The starting design is a nanobody against a GntR-family transcriptional regulator, and it sits side-on, using framework residues as well as its three CDR loops.

Target sequence: MLIRLSDGSPASIAEQISFQIRLAVSRGDVAVGEKLPSARDLAASLDVNMHTVLRAYDSLREAGVIALSRGRGATVVGGDEPGVRDVLEAVAAMVAEAARAGISPRELAGIVKGMETT

Starting nanobody: EVQLVESGGGLVQPGGSLTLSCAASGFTVSDYYNAWYRQAPGKKRELVAGINDDGSTNYMDSVKGRFTISRDNAKNSVYLQMNSLRAEDTAVYYCATFLGTESSWDTVWGQGTLVTVSS

Backbone model:
Amino acid sequence: MLIRLSDGSPASIAEQISFQIRLAVSRGDVAVGEKLPSARDLAASLDVNMHTVLRAYDSLREAGVIALSRGRGATVVGGDEPGVRDVLEAVAAMVAEAARAGISPRELAGIVKGMETT
Amino acid sequence: EVQLVESGGGLVQPGGSLTLSCAASGFTVSDYYNAWYRQAPGKKRELVAGINDDGSTNYMDSVKGRFTISRDNAKNSVYLQMNSLRAEDTAVYYCATFLGTESSWDTVWGQGTLVTVSS
């Protein structure tokens, strides 16, 4: 599992961590029953504050992606439904194409918002 | 011996209801995350509903409002109440508990119980 953080993203560091873990699970790169690193170990690996990782993990727990157990760490318990998985994959591809075209994440968010129907 | 045993599956008409039960032995269910998964023929197993050790729950979107996960700590059991059943709910349902140890029983699975929704 590879996590890459961006200081220039409009998403918080915690949001970036949670999204990338969610995407990794949806792709099958991290399986149900697999353990994630401890919040301390991941925070050290990413050079971020441990409370930031704890916020990301709590978001994943609320979404049903991981279980957090006292003294047992974080275990993957689910992925997104197939339809949601397809959306997450499409978003990841769109972000990659935008980066190649020089479209910032902020610009991309604006484009997506402009696609709303009345 | 650490074990989960499911029961309550069967044939039901669309719109019907079933209650699945999962009896645990060898560990205390309230200490862990408990969940129901399902697997339809030719499809990947998917998480249906889960209940954390603190009692908070999560559901897949397609079952929200129709399914309820619960547990009875006195009976050391986990339940899935399934209402307003649809043909697409047809699957083998598995109870699972994630113990979070480094042993071969880190994840305990039941044998499964078949739910068939058909007119």
């Amino acid at each position: 599992m590879l996590i890459r953080l961006s200081d220039g993203s409009p998403a918080s560091i915690a949001e970036q961590i949670s999204f990338q873990i969610r995407l990794a699970v949806s792709r099958g790169d991290v399986a149900v029953g697999e353990k994630l690193p401890s919040a301390r170990d991941l925070a050290a690996s990413l050079d971020v504050n441990m409370h930031t990782v704890l916020r990301a993990y709590d978001s994943l727990r609320e979404a049903g992606v991981i279980a957090l157990s006292r003294g047992r760490g974080a275990t993957v318990v689910g992925g997104d439904e197939p339809g949601v998985r397809d959306v997450l994959e499409a978003v990841a591809a769109m972000v990659a194409e935008a980066a190649r075209a020089g479209i910032s994440p902020r610009e991309l968010a604006g484009i997506v918002k402009g696609m709303e129907t009345t | 011996e650490v074990q989960l045993v499911e029961s309550g599956g069967g044939l039901v008409q669309p719109g019907g209801s079933l209650t699945l039960s999962c009896a645990a032995s060898g560990f205390t269910v309230s200490d862990y995350y408990n969940a129901w998964y399902r697997q339809a023929p030719g499809k990947k197993r998917e998480l249906v509903a889960g209940i954390n050790d603190d009692g908070s729950t999560n559901y897949m979107d397609s079952v929200k409002g129709r399914f309820t996960i619960s547990r009875d700590n006195a009976k050391n059991s986990v339940y899935l109440q399934m209402n307003s059943l649809r043909a697409e709910d047809t699957a083998v349902y598995y109870c699972a508990t994630f113990l979070g140890t480094e042993s071969s029983w880190d994840t305990v699975w039941g044998q499964g119980t078949l739910v068939t929704v058909s007119s």

Numbering is sequential along each chain and follows no antibody scheme. The binder's Tyr33 rests on target Ala67 and Val77, and its Phe98 covers target Val32, Gly33 and Val77. Framework Tyr37 and Leu47 also meet that Val77. Further out, binder Tyr32 lies against target Arg72, binder Ser56 hydrogen-bonds to target Arg61, and framework residues 60 to 62 meet target Glu81. All structures here are predictions, and every change in binding is a model's assessment of them, with nothing measured.

The first mutant, with aspartate in place of Asn52 in CDR2, scores far below the starting design, which remains the reference, the best design so far. The asparagine only grazes target Arg61 and Ala67. An acid near arginine might seem attractive, but the model cannot place the mutant reliably, and the contacts do not explain why.

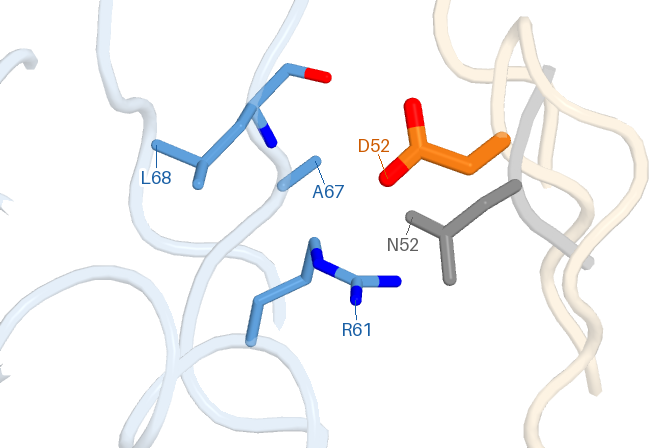
Aspartate in place of Asn52 near target Arg61, Ala67 and Leu68, with the old side chain gray, the new one orange and target residues blue. The close-ups each come from a single predicted structure, whose polar contacts are dashed; the discussion ignores those that don't recur across predictions.

Threonine in place of Trp105 in CDR3 raises predicted affinity and is carried forward. The tryptophan has no stable contact, whereas threonine settles against target Lys35, perhaps because a compact, branched side chain fits this edge better. Framework Met60 and Asp61 lose some contacts with target Glu81, including a close approach of like charges.

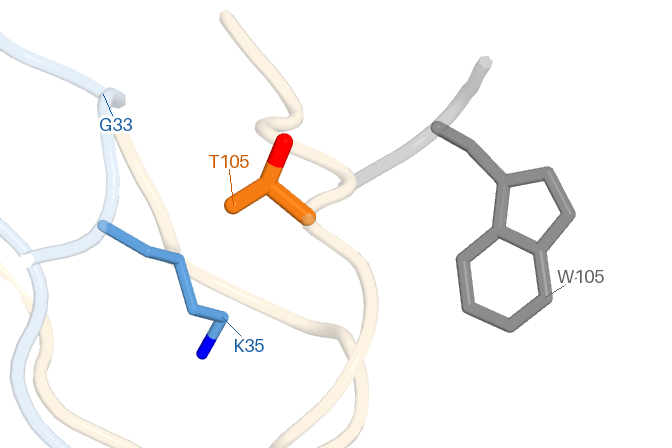
Threonine in place of Trp105 beside target Gly33 and Lys35, with the old binder overlaid on the new pose.

With leucine in place of Tyr33 in CDR1, the nanobody is far less likely to bind, by the model. The tyrosine lies across target Ala67 and Val77, and without it no dependable binding orientation emerges. Leucine is hydrophobic too, so the ring's breadth or reach probably matters.

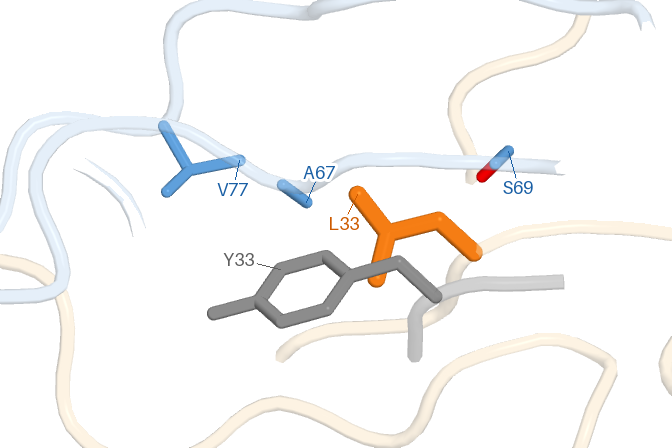
Leucine in place of Tyr33, with target Ala67, Ser69 and Val77.

Tryptophan in place of Tyr32 in CDR1 scores above the reference and is kept. Both rings lie against target Arg72, and the larger indole plausibly offers the charged side chain more aromatic surface. Elsewhere, binder Asp54 gains a salt bridge to target Arg61, and binder Thr105 a hydrogen bond to the backbone of target Gly33.

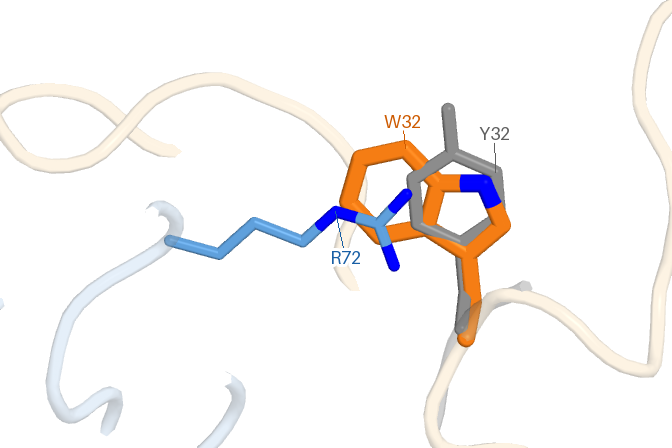
Tryptophan in place of Tyr32, with target Arg72.

Tryptophan in place of Asn52 gives far lower predicted affinity. In the reference, this asparagine now rests against target Arg61, while the mutant has no trustworthy placement. There may be too little room for so large a ring.

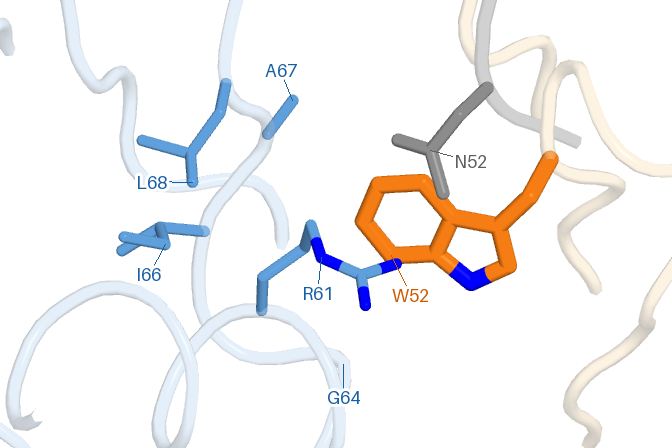
Tryptophan in place of Asn52, among target Arg61, Gly64, Ile66, Ala67 and Leu68.

Aspartate in place of Asn52, this time on the current reference, scores below it. The residue trades packing against target Arg61 for a hydrogen bond to target Ser69, while binder Asp53 loses its own bond to that serine. A third consecutive aspartate may crowd the loop with negative charge, and position 52 appears to prefer something both small and neutral.

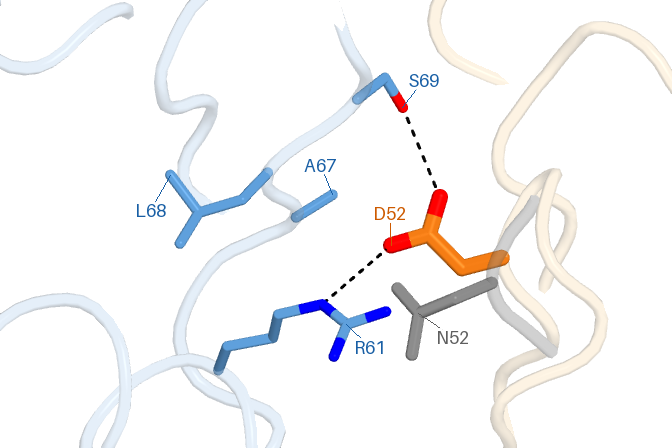
Aspartate in place of Asn52, with target Arg61, Ala67, Leu68 and Ser69.

Tyrosine in place of Ser103 in CDR3 leaves predicted affinity about the same, and the reference stands. Either side chain merely brushes target Lys35. The framework gains packing against target Val32, Val77 and Glu81, while CDR2 loses hydrogen bonds to target Ser69 and Arg61, changes that may offset each other.

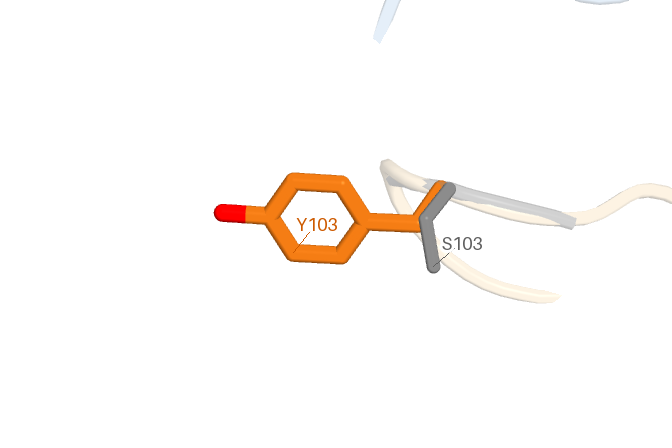
Tyrosine in place of Ser103, with no target residue near enough to draw.

A mutant with tyrosine in place of Phe98 in CDR3 is less likely to bind, by the model. The ring keeps its contacts with target Val32, Thr75 and Val77, but both it and binder Thr105 stop packing against target Gly33. The added hydroxyl seems a poor fit for this snug, largely nonpolar patch.

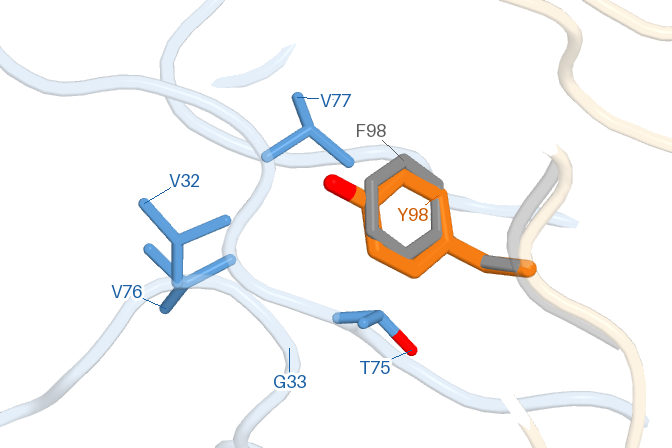
Tyrosine in place of Phe98, with target Val32, Gly33, Thr75, Val76 and Val77.

Glutamine in place of Thr105 lowers predicted affinity. Threonine hydrogen-bonds to the backbone of target Gly33 and nestles against that glycine and target Thr75. Glutamine holds no lasting contact, probably because its polar group sits at the end of too long and flexible a chain.

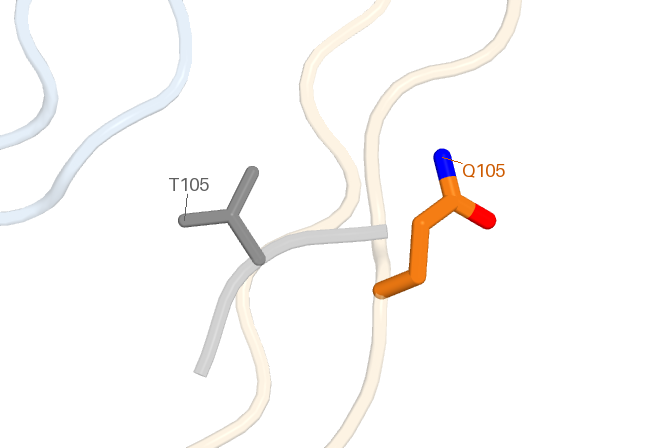
Glutamine in place of Thr105, with the old binder overlaid on the new pose and no target residue near enough to draw.

Tyrosine in place of Ser104 in CDR3 scores about level with the reference and is not kept. Like the serine, it only skims target Lys35, so the ring adds little. Framework contacts with target Glu81 return, and binder Asp53 loses its hydrogen bond to target Ser69.

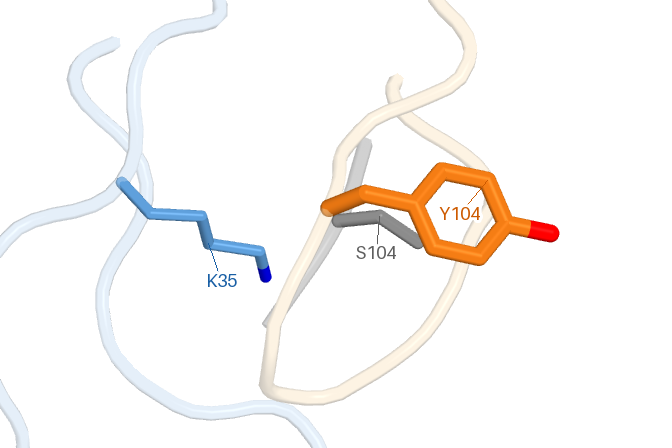
Tyrosine in place of Ser104, with target Lys35.

With isoleucine in place of Phe98, predicted affinity is lower. Isoleucine still meets target Thr75 and Val77 but no longer reaches target Val32 or Gly33, and binder Thr105 also loses its hold on that glycine. Spanning both sides of the patch apparently takes the phenyl ring.

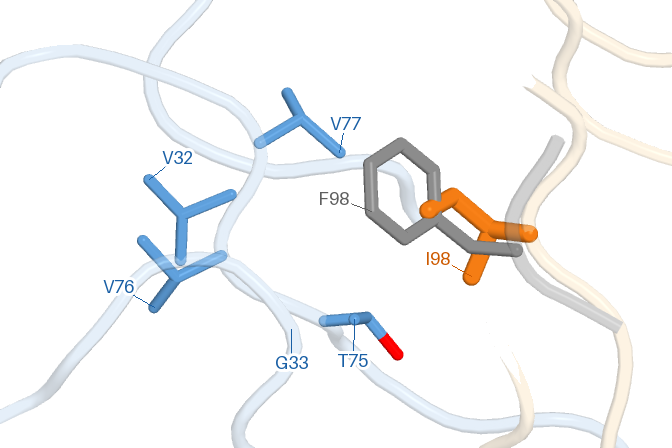
Isoleucine in place of Phe98, with target Val32, Gly33, Thr75, Val76 and Val77.

Glutamate in place of Asp31 in CDR1 makes no appreciable difference to predicted affinity, so aspartate stays. Both residues hydrogen-bond to target Arg72 through their own backbone, which likely explains why side-chain length matters little.

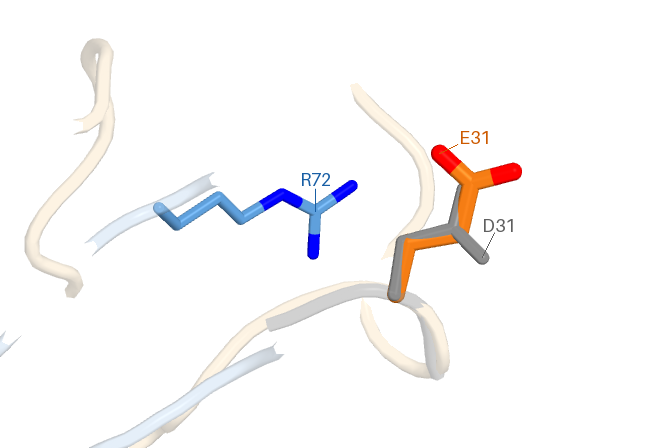
Glutamate in place of Asp31, with target Arg72.

Asparagine in place of Thr105 scores below the reference. The hydrogen bond to target Gly33 and the packing there and at target Thr75 give way to glancing contact with target Gly33, Glu34 and Lys35. Since both amides fall short, threonine's branched shape and hydroxyl seem to matter more than polarity alone.

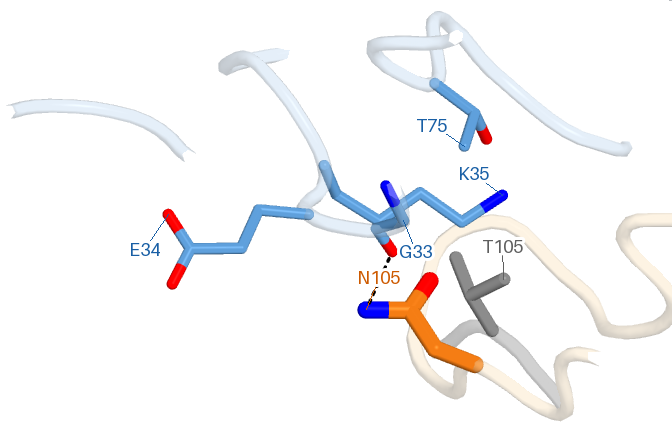
Asparagine in place of Thr105, with target Gly33, Glu34, Lys35 and Thr75.

Methionine in place of Gly100 in CDR3 makes binding more likely, by the model, and this mutant becomes the reference. Where glycine has no persistent contact, methionine lies against target Ala67, Arg72 and Thr75, its flexible nonpolar chain presumably filling empty space over the strands. Binder Asp53 also switches from target Ser69 to a salt bridge with target Arg72, and the framework regains contacts with target Glu81. In exchange, binder Phe98 and Glu102 come away from target Thr75 and Arg72, respectively.

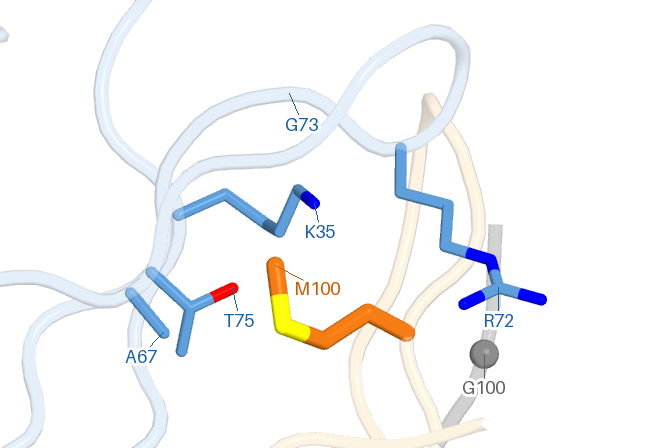
Methionine in place of Gly100, among target Lys35, Ala67, Arg72, Gly73 and Thr75.

With arginine in place of Ser103, predicted affinity is essentially unchanged, and serine is retained. Neither residue does more than graze target Lys35. Together with the tyrosine result, this suggests that position 103 lies outside the working interface.

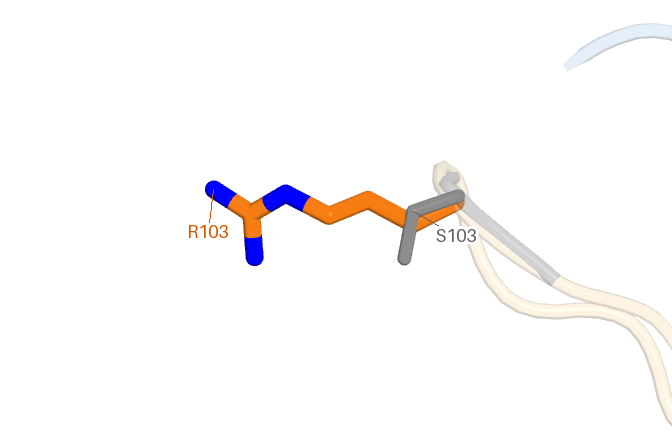
Arginine in place of Ser103, with no target residue near enough to draw.

Lysine in place of Phe98 scores far below the reference. The phenylalanine covers target Val32, Gly33 and Val77, whereas the model finds no convincing complex for the mutant. Losing the ring and bringing a charge against two valines is the likely cost.

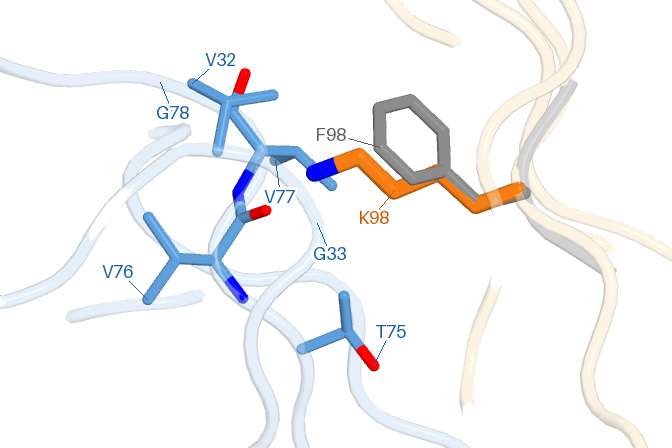
Lysine in place of Phe98, overlaid on the earlier design's pose, with target Val32, Gly33, Thr75 and Val77 among the residues drawn.

The best design overall carries three mutations: tryptophan in place of Tyr32, methionine in place of Gly100 and threonine in place of Trp105. It scores far above the starting design, although confidence in its predicted interface is only moderate.

Final nanobody: EVQLVESGGGLVQPGGSLTLSCAASGFTVSDWYNAWYRQAPGKKRELVAGINDDGSTNYMDSVKGRFTISRDNAKNSVYLQMNSLRAEDTAVYYCATFLMTESSTDTVWGQGTLVTVSS

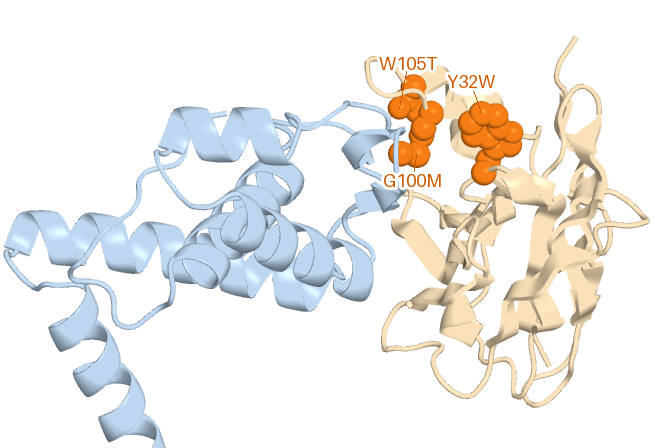
The whole final complex, with the target pale blue, the binder pale orange and the side chains that differ from the start as orange spheres.

The predictions favor a binder that covers the target's strands and neighboring loops with closely fitting, mostly nonpolar side chains. Binder Tyr33 and Phe98 form the center around target Val77, supported by framework Tyr37 and Leu47, which are untested. Tryptophan at binder position 32 suits target Arg72, methionine at 100 spans target Ala67, Arg72 and Thr75, and a compact threonine at 105 hydrogen-bonds to target Thr75 in the final complex. Binder Asp53 and Asp54 pair with target Arg72 and Arg61, respectively, though no mutant isolates their contribution.

The model disfavors leucine at binder position 33, acid or bulk in place of Asn52, a hydroxyl, aliphatic chain or charge at 98, and tryptophan or an amide at 105. The mutations tried at 31, 103 and 104, where the side chains hardly engage the target, bring no predicted gain.